The target is pyridoxamine 5'-phosphate oxidase from Bacillota.

Target sequence: MEKLNYFEAEKEVIDSISKNKLMVLATSFENRVTARTMSIINKGITIFFQTDKNFIKYQQIERNPNVALCIENIQIEGIAKIKGHPYENSFFTDTFKIKHKGSYENYSHLTDEIVIEVEPHFITFWKYNETDRKPYRDFINVRERKAYREYYLKTI

Starting binder sequence: SEEAEEYIAVLDAFLNEANQLDPDDPEFYERYLEDSLDDARVLFELIYEGLSEEDQARITAGYAEFVEEMRQKLREFLEAQAKKKS

The predicted pose of the binder on its target:
């Protein structure tokens, strides 16, 4: 594996996360695992969404904060943190109402709506090299601030 | 537009099925309510930006009404479940 500059690798994955409106969220408690698509925003590597505190996904997070998020070529392991109502967080409201206008208008005012913040600790991100079309995978260890790249096929 | 009308029809179908389900099958009933809310949101996200402003307003209003009814059903269900455990 090739060592990468962490900040450049992090920037690339942040740019890729920012292009997505939706990610699948997996939550669990004991032997029950559930997953569904969430409307997401991000600030740097940190991911946010809102949910109803009466939902299964919220109850699972409350009991087990370990979650996964994924979409296509991005896979995230992280810790979910329960925050306050959407209106208590100006970054959330300002960003969410632009990226998810309809969901903001219909949900963010509701009393039971709660913001969830996901702090990633490990990310896998893959794509094709633009020049030679070879596939590669980046491994981003957020906690240790280390990044590595693996090519599936060796070059000459 | 056809997409806006189809979206409203999907919401009506979800609500109609929720009204016919037996809340005494609690695992399925609860999951159906939450999954229907999540699926309605995802479909909204997929079609909203491609619609006219008029159709955006229509599906926003229809979606708000659907959310209110489905969340009320969920609250009533959870209250009933809490009474059974007491």
């Amino acid at each position: 594996m090739e060592k990468l500059n962490y900040f450049e690798a992090e920037k690339e994955v942040i740019d890729s996360i920012s292009k997505n409106k939706l990610m699948v969220l997996a939550t669990s408690f004991e032997n029950r695992v559930t997953a569904r698509t969430m409307s997401i925003i991000n600030k740097g590597i940190t991911i946010f969404f809102q949910t109803d505190k009466n939902f299964i996904k919220y109850q699972q997070i409350e009991r087990n904060p370990n979650v996964a998020l994924c979409i296509e070529n991005i896979q995230i392991e992280g810790i979910a943190k329960i925050k306050g109502h959407p209106y208590e967080n100006s970054f959330f409201t300002d960003t969410f109402k632009i990226k998810h206008k309809g969901s903001y208008e219909n949900y963010s005012h509701l009393t039971d709506e709660i913001v969830i913040e996901v702090e990633p600790h490990f990310i896998t991100f893959w794509k094709y090299n633009e020049t030679d079309r070879k596939p590669y995978r980046d491994f981003i260890n957020v906690r240790e601030r280390k990044a590595y790249r693996e090519y599936y096929l060796k070059t000459i | 537009s056809e997409e806006a009308e189809e979206y409203i029809a999907v919401l009506d179908a979800f609500l109609n099925e929720a009204n016919q389900l037996d809340p005494d099958d609690p695992e399925f009933y609860e999951r159906y309510l939450e999954d229907s809310l999540d699926d309605a949101r995802v479909l909204f996200e997929l079609i909203y930006e491609g619609l006219s402003e008029e159709d955006q307003a229509r599906i926003t209003a229809g979606y708000a009404e659907f959310v209110e009814e489905m969340r009320q059903k969920l609250r009533e269900f959870l209250e009933a479940q809490a009474k059974k455990k007491s």

All structures and binding outcomes here come from computation, not measurement.

Problem: Does the binder with E45D and Y63H hold the target more tightly than its parent sequence, the starting design?

Solution: No, predicted binding is weaker. Binder Glu45, in helix 2, forms a salt bridge with target Lys21, packs against Leu22, and hydrogen bonds to Ser39, His100 and Ser103. The shorter Asp reaches only the serines. In helix 3, binder His63 keeps the tyrosine's contacts with target Asn106 and Tyr107. This points to position 45, though the pair does not isolate it.

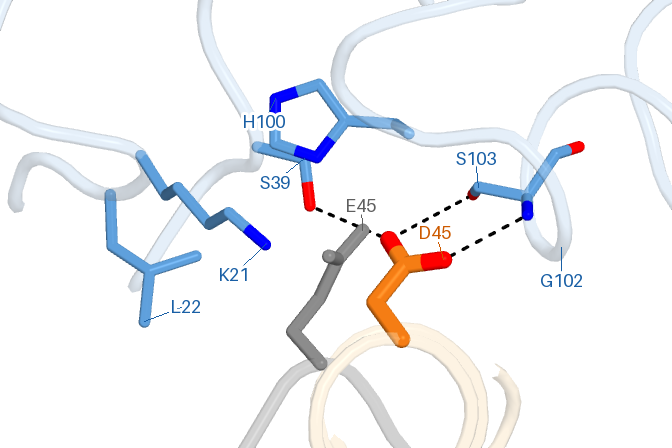
E45D near target Lys21, Ser39, His100 and Ser103, with the old side chain gray, the new one orange and target residues blue. Here and below, any dashes link polar atoms that lie close in one sampled model; the text counts only contacts that most of the models share.

Problem: Does D38P leave binding unchanged?

Solution: No, predicted binding falls sharply. Binder Asp38 lies against target Arg36 and forms a salt bridge with Lys57, whereas the variant cannot be placed reliably. Proline removes the charge and probably distorts helix 2.

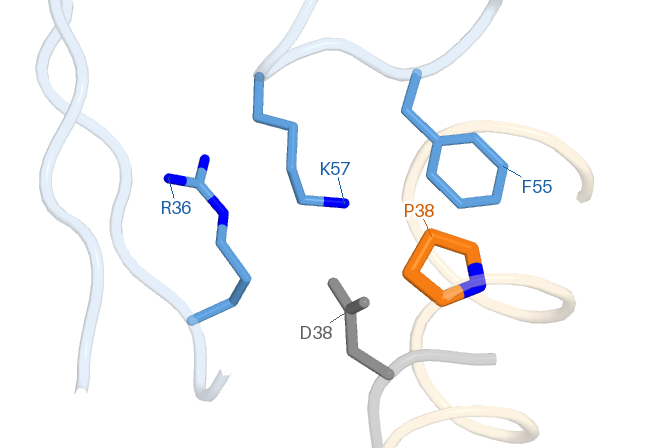
D38P with target Arg36, Phe55 and Lys57.

Problem: State whether V67L is favourable or unfavourable for binding.

Solution: It is predicted to be unfavourable. Binder Val67, in helix 3, rests on target Tyr107, while Leu meets Leu110 instead. Binder Arg41 also loses its hydrogen bonds to target Thr37 and Ser39. Both side chains are hydrophobic, so shape is the likely difference.

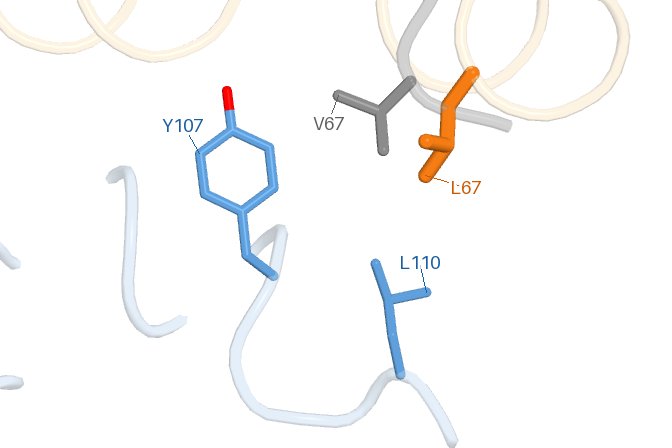
V67L with target Tyr107 and Leu110.

Problem: Does the E49K variant bind more tightly than the parent sequence?

Solution: No, predicted binding is essentially unchanged. Binder Glu49, in helix 2, only grazes target Lys21, and Lys makes no lasting contact. There seems to be little for the charge reversal to disrupt.

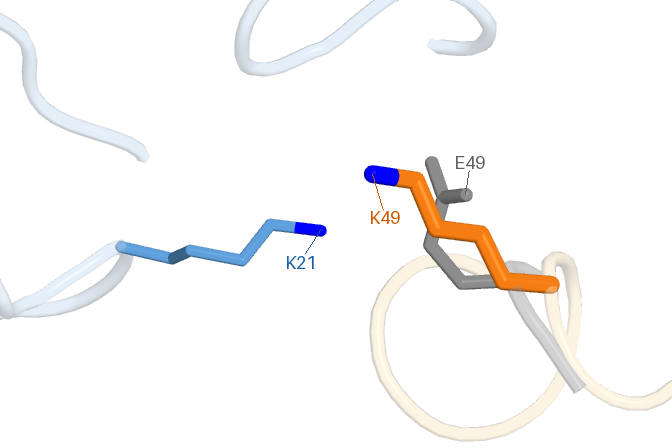
E49K with target Lys21.

Problem: Do R41E and A64S together leave binding unchanged?

Solution: Yes, it is computed to be about the same. Binder Arg41, in helix 2, hydrogen bonds to target Ser39 and the Thr37 backbone and packs against Met38. Glu instead hydrogen bonds to target Ser103 and touches Tyr107. In helix 3, binder Ser64 turns alanine's faint contact with target Asn106 into a hydrogen bond. The new contacts may offset the lost ones.

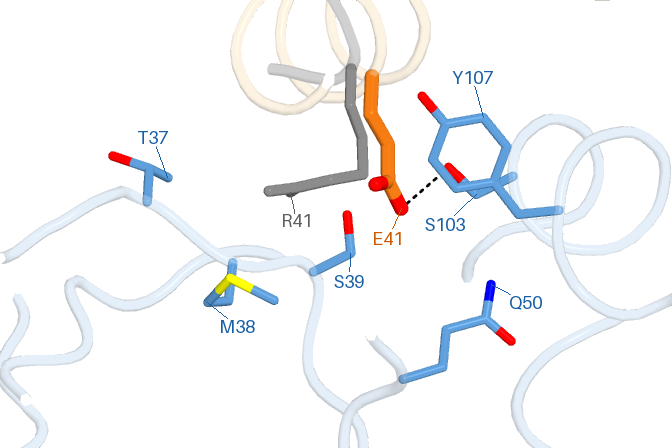
R41E with target Thr37, Met38, Ser39, Ser103 and Tyr107.

Problem: Is the pair R41L and L74Y favourable or unfavourable?

Solution: It is strongly unfavourable in the prediction, and no dependable complex emerges. Leu cannot make the side-chain hydrogen bonds of binder Arg41. Tyr may crowd the spot where binder Leu74, in helix 3, meets target Asn54 and Phe55. Either mutation could be responsible.

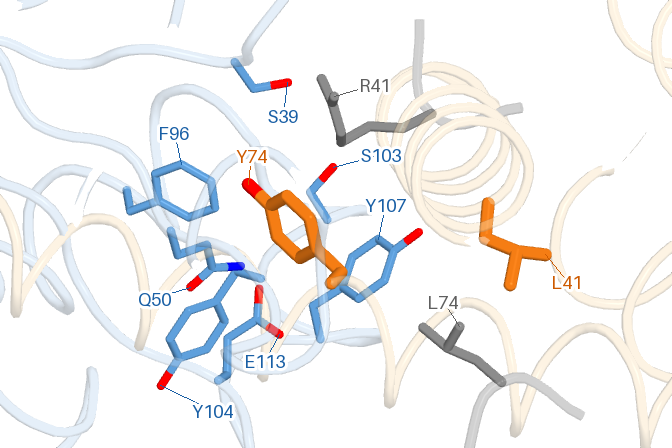
The R41L, L74Y variant laid onto the parent's pose, with target Ser39, Ser103, Tyr107 and Glu113.

Problem: Does Y63H alone give tighter binding than the parent sequence?

Solution: Yes, predicted binding is much tighter. Like the tyrosine, binder His63 packs against and hydrogen bonds to target Tyr107, and it adds a hydrogen bond to Asn106. Binder Arg75 also gains a salt bridge with target Asp112. The smaller polar ring may fit this helix better, and the result implicates E45D in the first round's loss. Y63H joins the parent sequence.

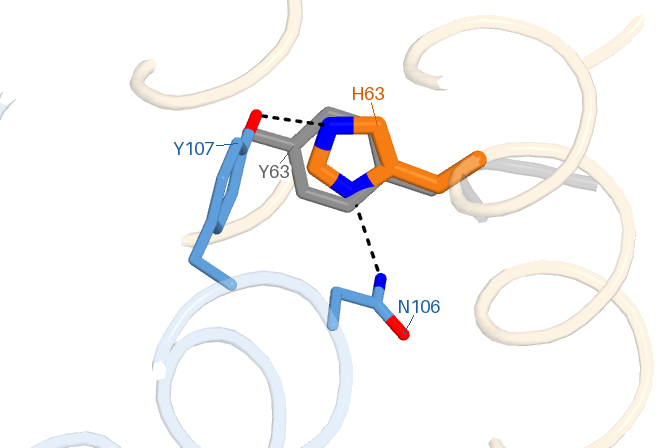
Y63H with target Asn106 and Tyr107.

Problem: Is binding unchanged by E45Q with T60H?

Solution: No, it is predicted to drop steeply. Binder Gln45 still hydrogen bonds to target Ser39 and His100, but loses the Lys21 salt bridge and the Leu22 and Ser103 contacts. In helix 3, binder His60 hydrogen bonds to target Asn106, which Thr only brushes in this parent. The missing charge is a plausible cause, though His60 may contribute.

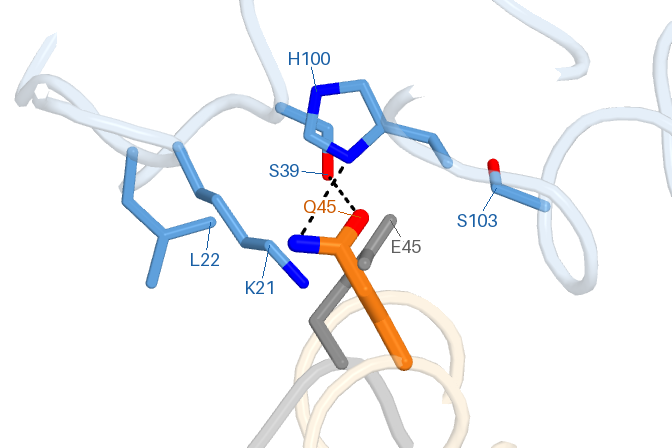
E45Q with target Lys21, Leu22, Ser39, His100 and Ser103.

Problem: State whether D38Q with R71H helps or harms binding.

Solution: The pair is predicted to harm it greatly. Binder Gln38 keeps touching target Arg36 and reaches Met38 and the Thr37 backbone, but gives up the Lys57 salt bridge. Binder Arg71, in helix 3, forms salt bridges with target Asp52 and Glu113 and packs against Tyr107 and Leu110. His merely rests on Asp52 and Phe55. Lost charge pairing on both helices probably explains the fall.

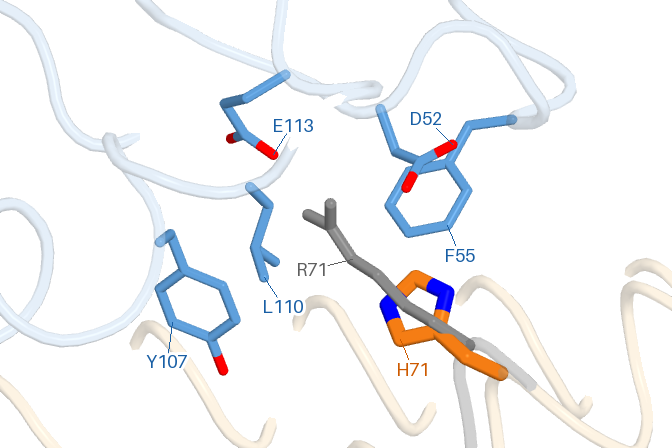
R71H with target Asp52, Phe55, Tyr107, Leu110 and Glu113.

Problem: Does the E45R variant bind more tightly than the parent sequence?

Solution: No, it is expected to bind far more weakly, and its placement is uncertain. Arg would bring bulk and positive charge toward target Lys21, in a polar pocket that seems to suit the binder's glutamate.

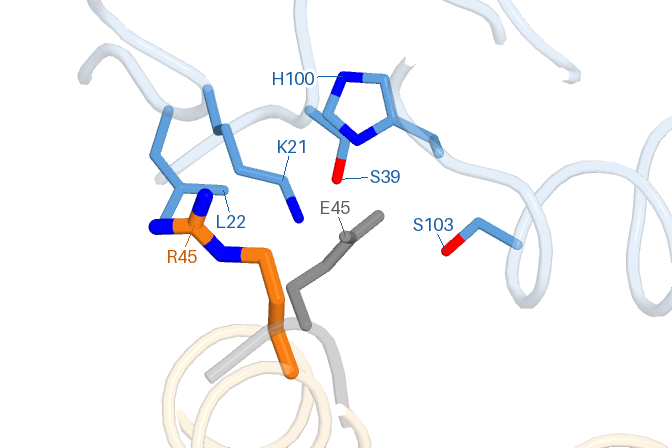
E45R laid onto the parent's pose, with target Lys21, Ser39, His100 and Ser103.

Problem: Does E34R leave binding as it is?

Solution: No, predicted binding drops greatly, with no trustworthy docked structure. Binder Glu34, in helix 2, packs against target Phe55 and Ile56, accepts hydrogen bonds from the Ile56 and Lys57 backbone, and forms a salt bridge with Lys57. Arg cannot accept those bonds and would likely repel the lysine.

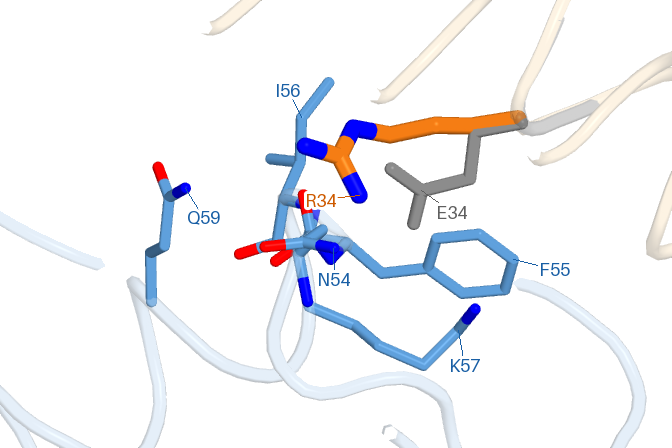
E34R laid onto the parent's pose, with target Phe55, Ile56 and Lys57.

Problem: Is E45D with H63Q favourable or unfavourable?

Solution: It is unfavourable in the model. Binder Asp45 touches target His100 and Ser103 but misses Lys21, Leu22 and Ser39. Binder Gln63 keeps the Tyr107 contacts on the target but loses the hydrogen bond to Asn106. Asp again looks too short, although both mutations may cost something.

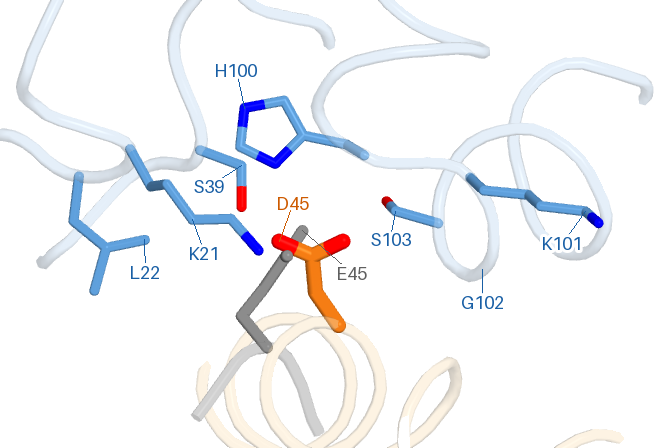
E45D with target Lys21, Leu22, Ser39, His100 and Ser103.

Problem: Do D38Y and E45D make the binder hold more tightly than the parent sequence?

Solution: No, computed binding is far weaker, and no convincing complex forms. Tyr replaces the binder acid that pairs with target Lys57 with a bulky neutral ring, while Asp shortens the one that pairs with Lys21. Helix 2 probably loses its grip in both places.

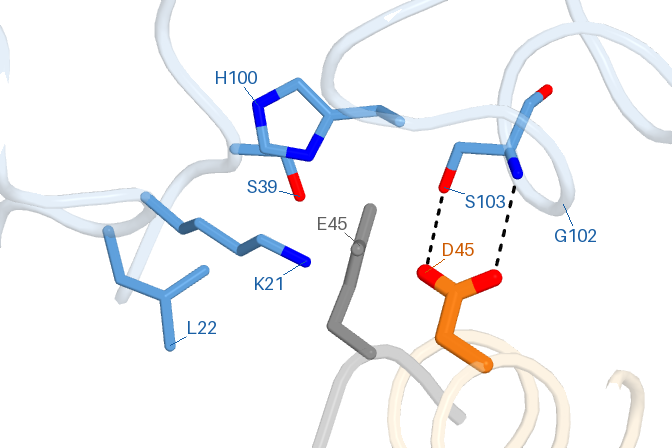
E45D with target Lys21, Ser39, His100, Gly102 and Ser103.

Problem: Does F44E leave binding unchanged?

Solution: Yes, predicted binding is much the same. Binder Phe44, in helix 2, lies against target Gly102. Glu keeps that contact and adds a hydrogen bond to Asn106, so the aromatic ring appears dispensable.

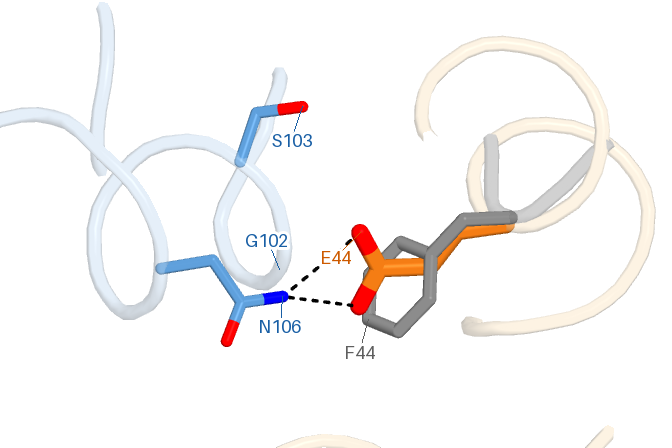
F44E with target Gly102, Ser103 and Asn106.

Problem: State whether E45A is favourable or unfavourable.

Solution: It is predicted to be very unfavourable, leaving the binder without a well-defined position. A methyl group offers nothing polar to target Lys21, Ser39, His100 or Ser103. Since Ala adds neither bulk nor charge, the result suggests that binder Glu45's own contacts matter.

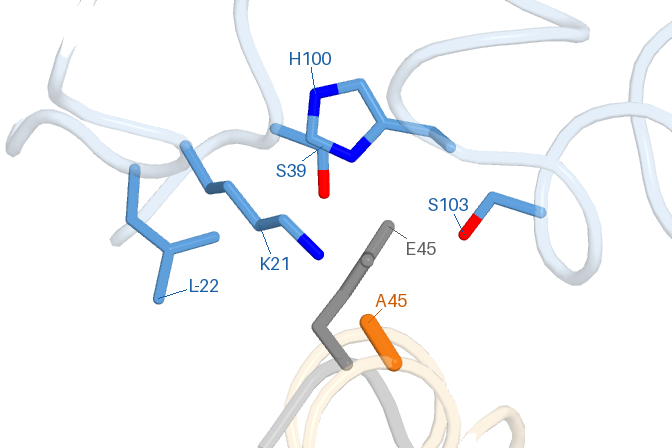
E45A laid onto the parent's pose, with target Lys21, Ser39, His100 and Ser103.

Problem: Does the L78R variant bind more tightly than the parent sequence?

Solution: No, modelled binding is weaker. Binder Leu78, in helix 3, packs against target Asn54. Arg does too and adds a hydrogen bond to its backbone, while binder His63 loses its hydrogen bond to target Asn106. These contacts do not clearly explain the decline.

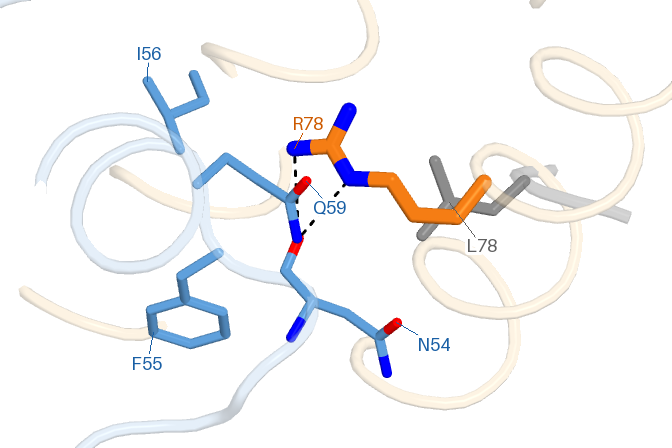
L78R with target Asn54, Phe55, Ile56 and Gln59.

Problem: Do V67I and E79A leave binding unchanged?

Solution: No, predicted binding goes up. Binder Ile67 keeps valine's contact with target Tyr107 and extends to Asn106. Unlike Leu, it retains branching next to the backbone, which may keep it aimed at the tyrosine. Binder position 79, also in helix 3, has no lasting target contact as Glu or Ala, but an indirect contribution remains possible. Both mutations join the parent sequence.

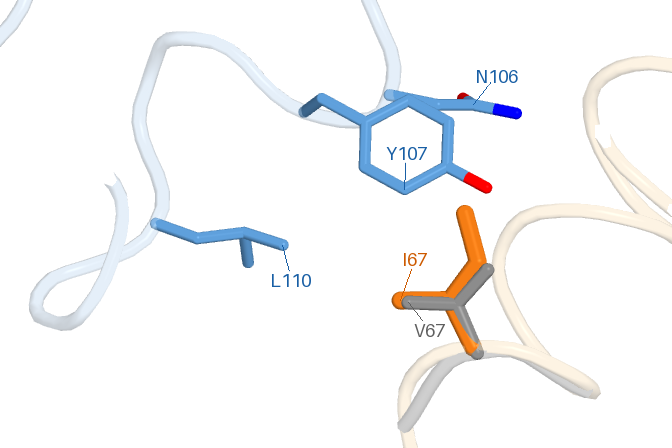
V67I with target Asn106, Tyr107 and Leu110.

Problem: Is E49D favourable or unfavourable for binding?

Solution: It is predicted to be favourable. Binder Asp49 forms a salt bridge with target Lys21, which Glu hardly reaches. The shorter side chain presumably holds its charge in a better position, and the mutation is kept.

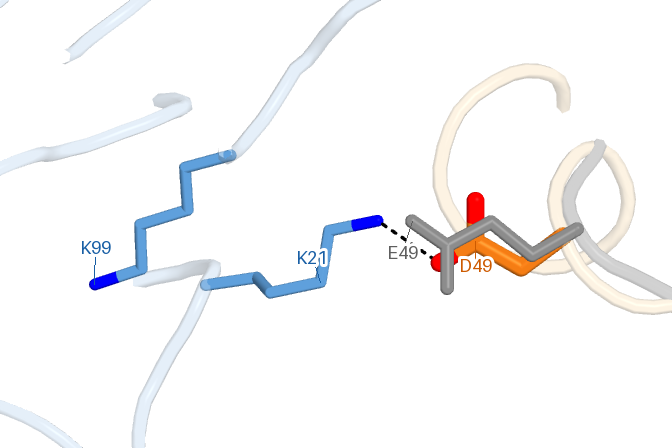
E49D with target Lys21 and Lys99.

The best design carries E49D, Y63H, V67I and E79A. It has a confidently modelled interface and is predicted to bind far better than the starting design.

Final binder sequence: SEEAEEYIAVLDAFLNEANQLDPDDPEFYERYLEDSLDDARVLFELIYDGLSEEDQARITAGHAEFIEEMRQKLREFLAAQAKKKS

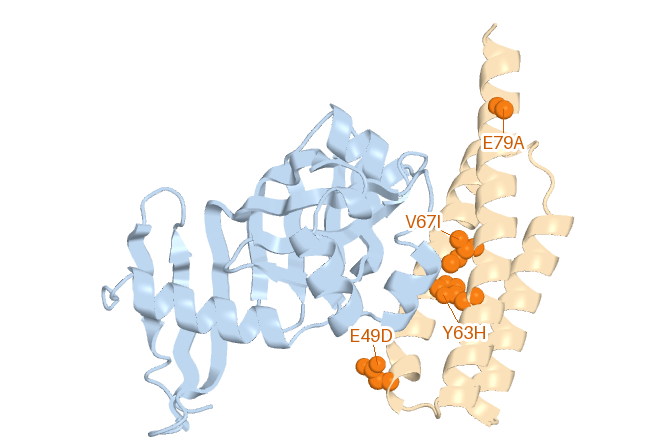
The whole final complex, with the target pale blue, the binder pale orange and side chains that differ from the start as orange spheres.

The predictions favour a binder whose helix 2 presents acids to the target's lysines: Glu34 and Asp38 toward Lys57, and Glu45 and Asp49 toward Lys21. Length matters as well as charge. Glu at binder position 45 also reaches target Ser39, His100 and Ser103, and every variant replacing it fares worse, whereas position 49 does best with Asp.

On helix 3, they favour His63 and a beta-branched residue at 67 against target Asn106 and Tyr107, with Ile67 tested only alongside E79A. They also support keeping binder Arg71 opposite target Asp52 and Glu113, and Leu74 and Leu78 by the target's Asn54 and Phe55 loop, though positions 71 and 74 are changed only in pairs. Binder position 44 tolerates Glu, as does 41 when accompanied by A64S.

The predictions argue against Arg at binder positions 34, 45 and 78, Pro at 38, Leu at 67, and combinations that strip away the salt bridges.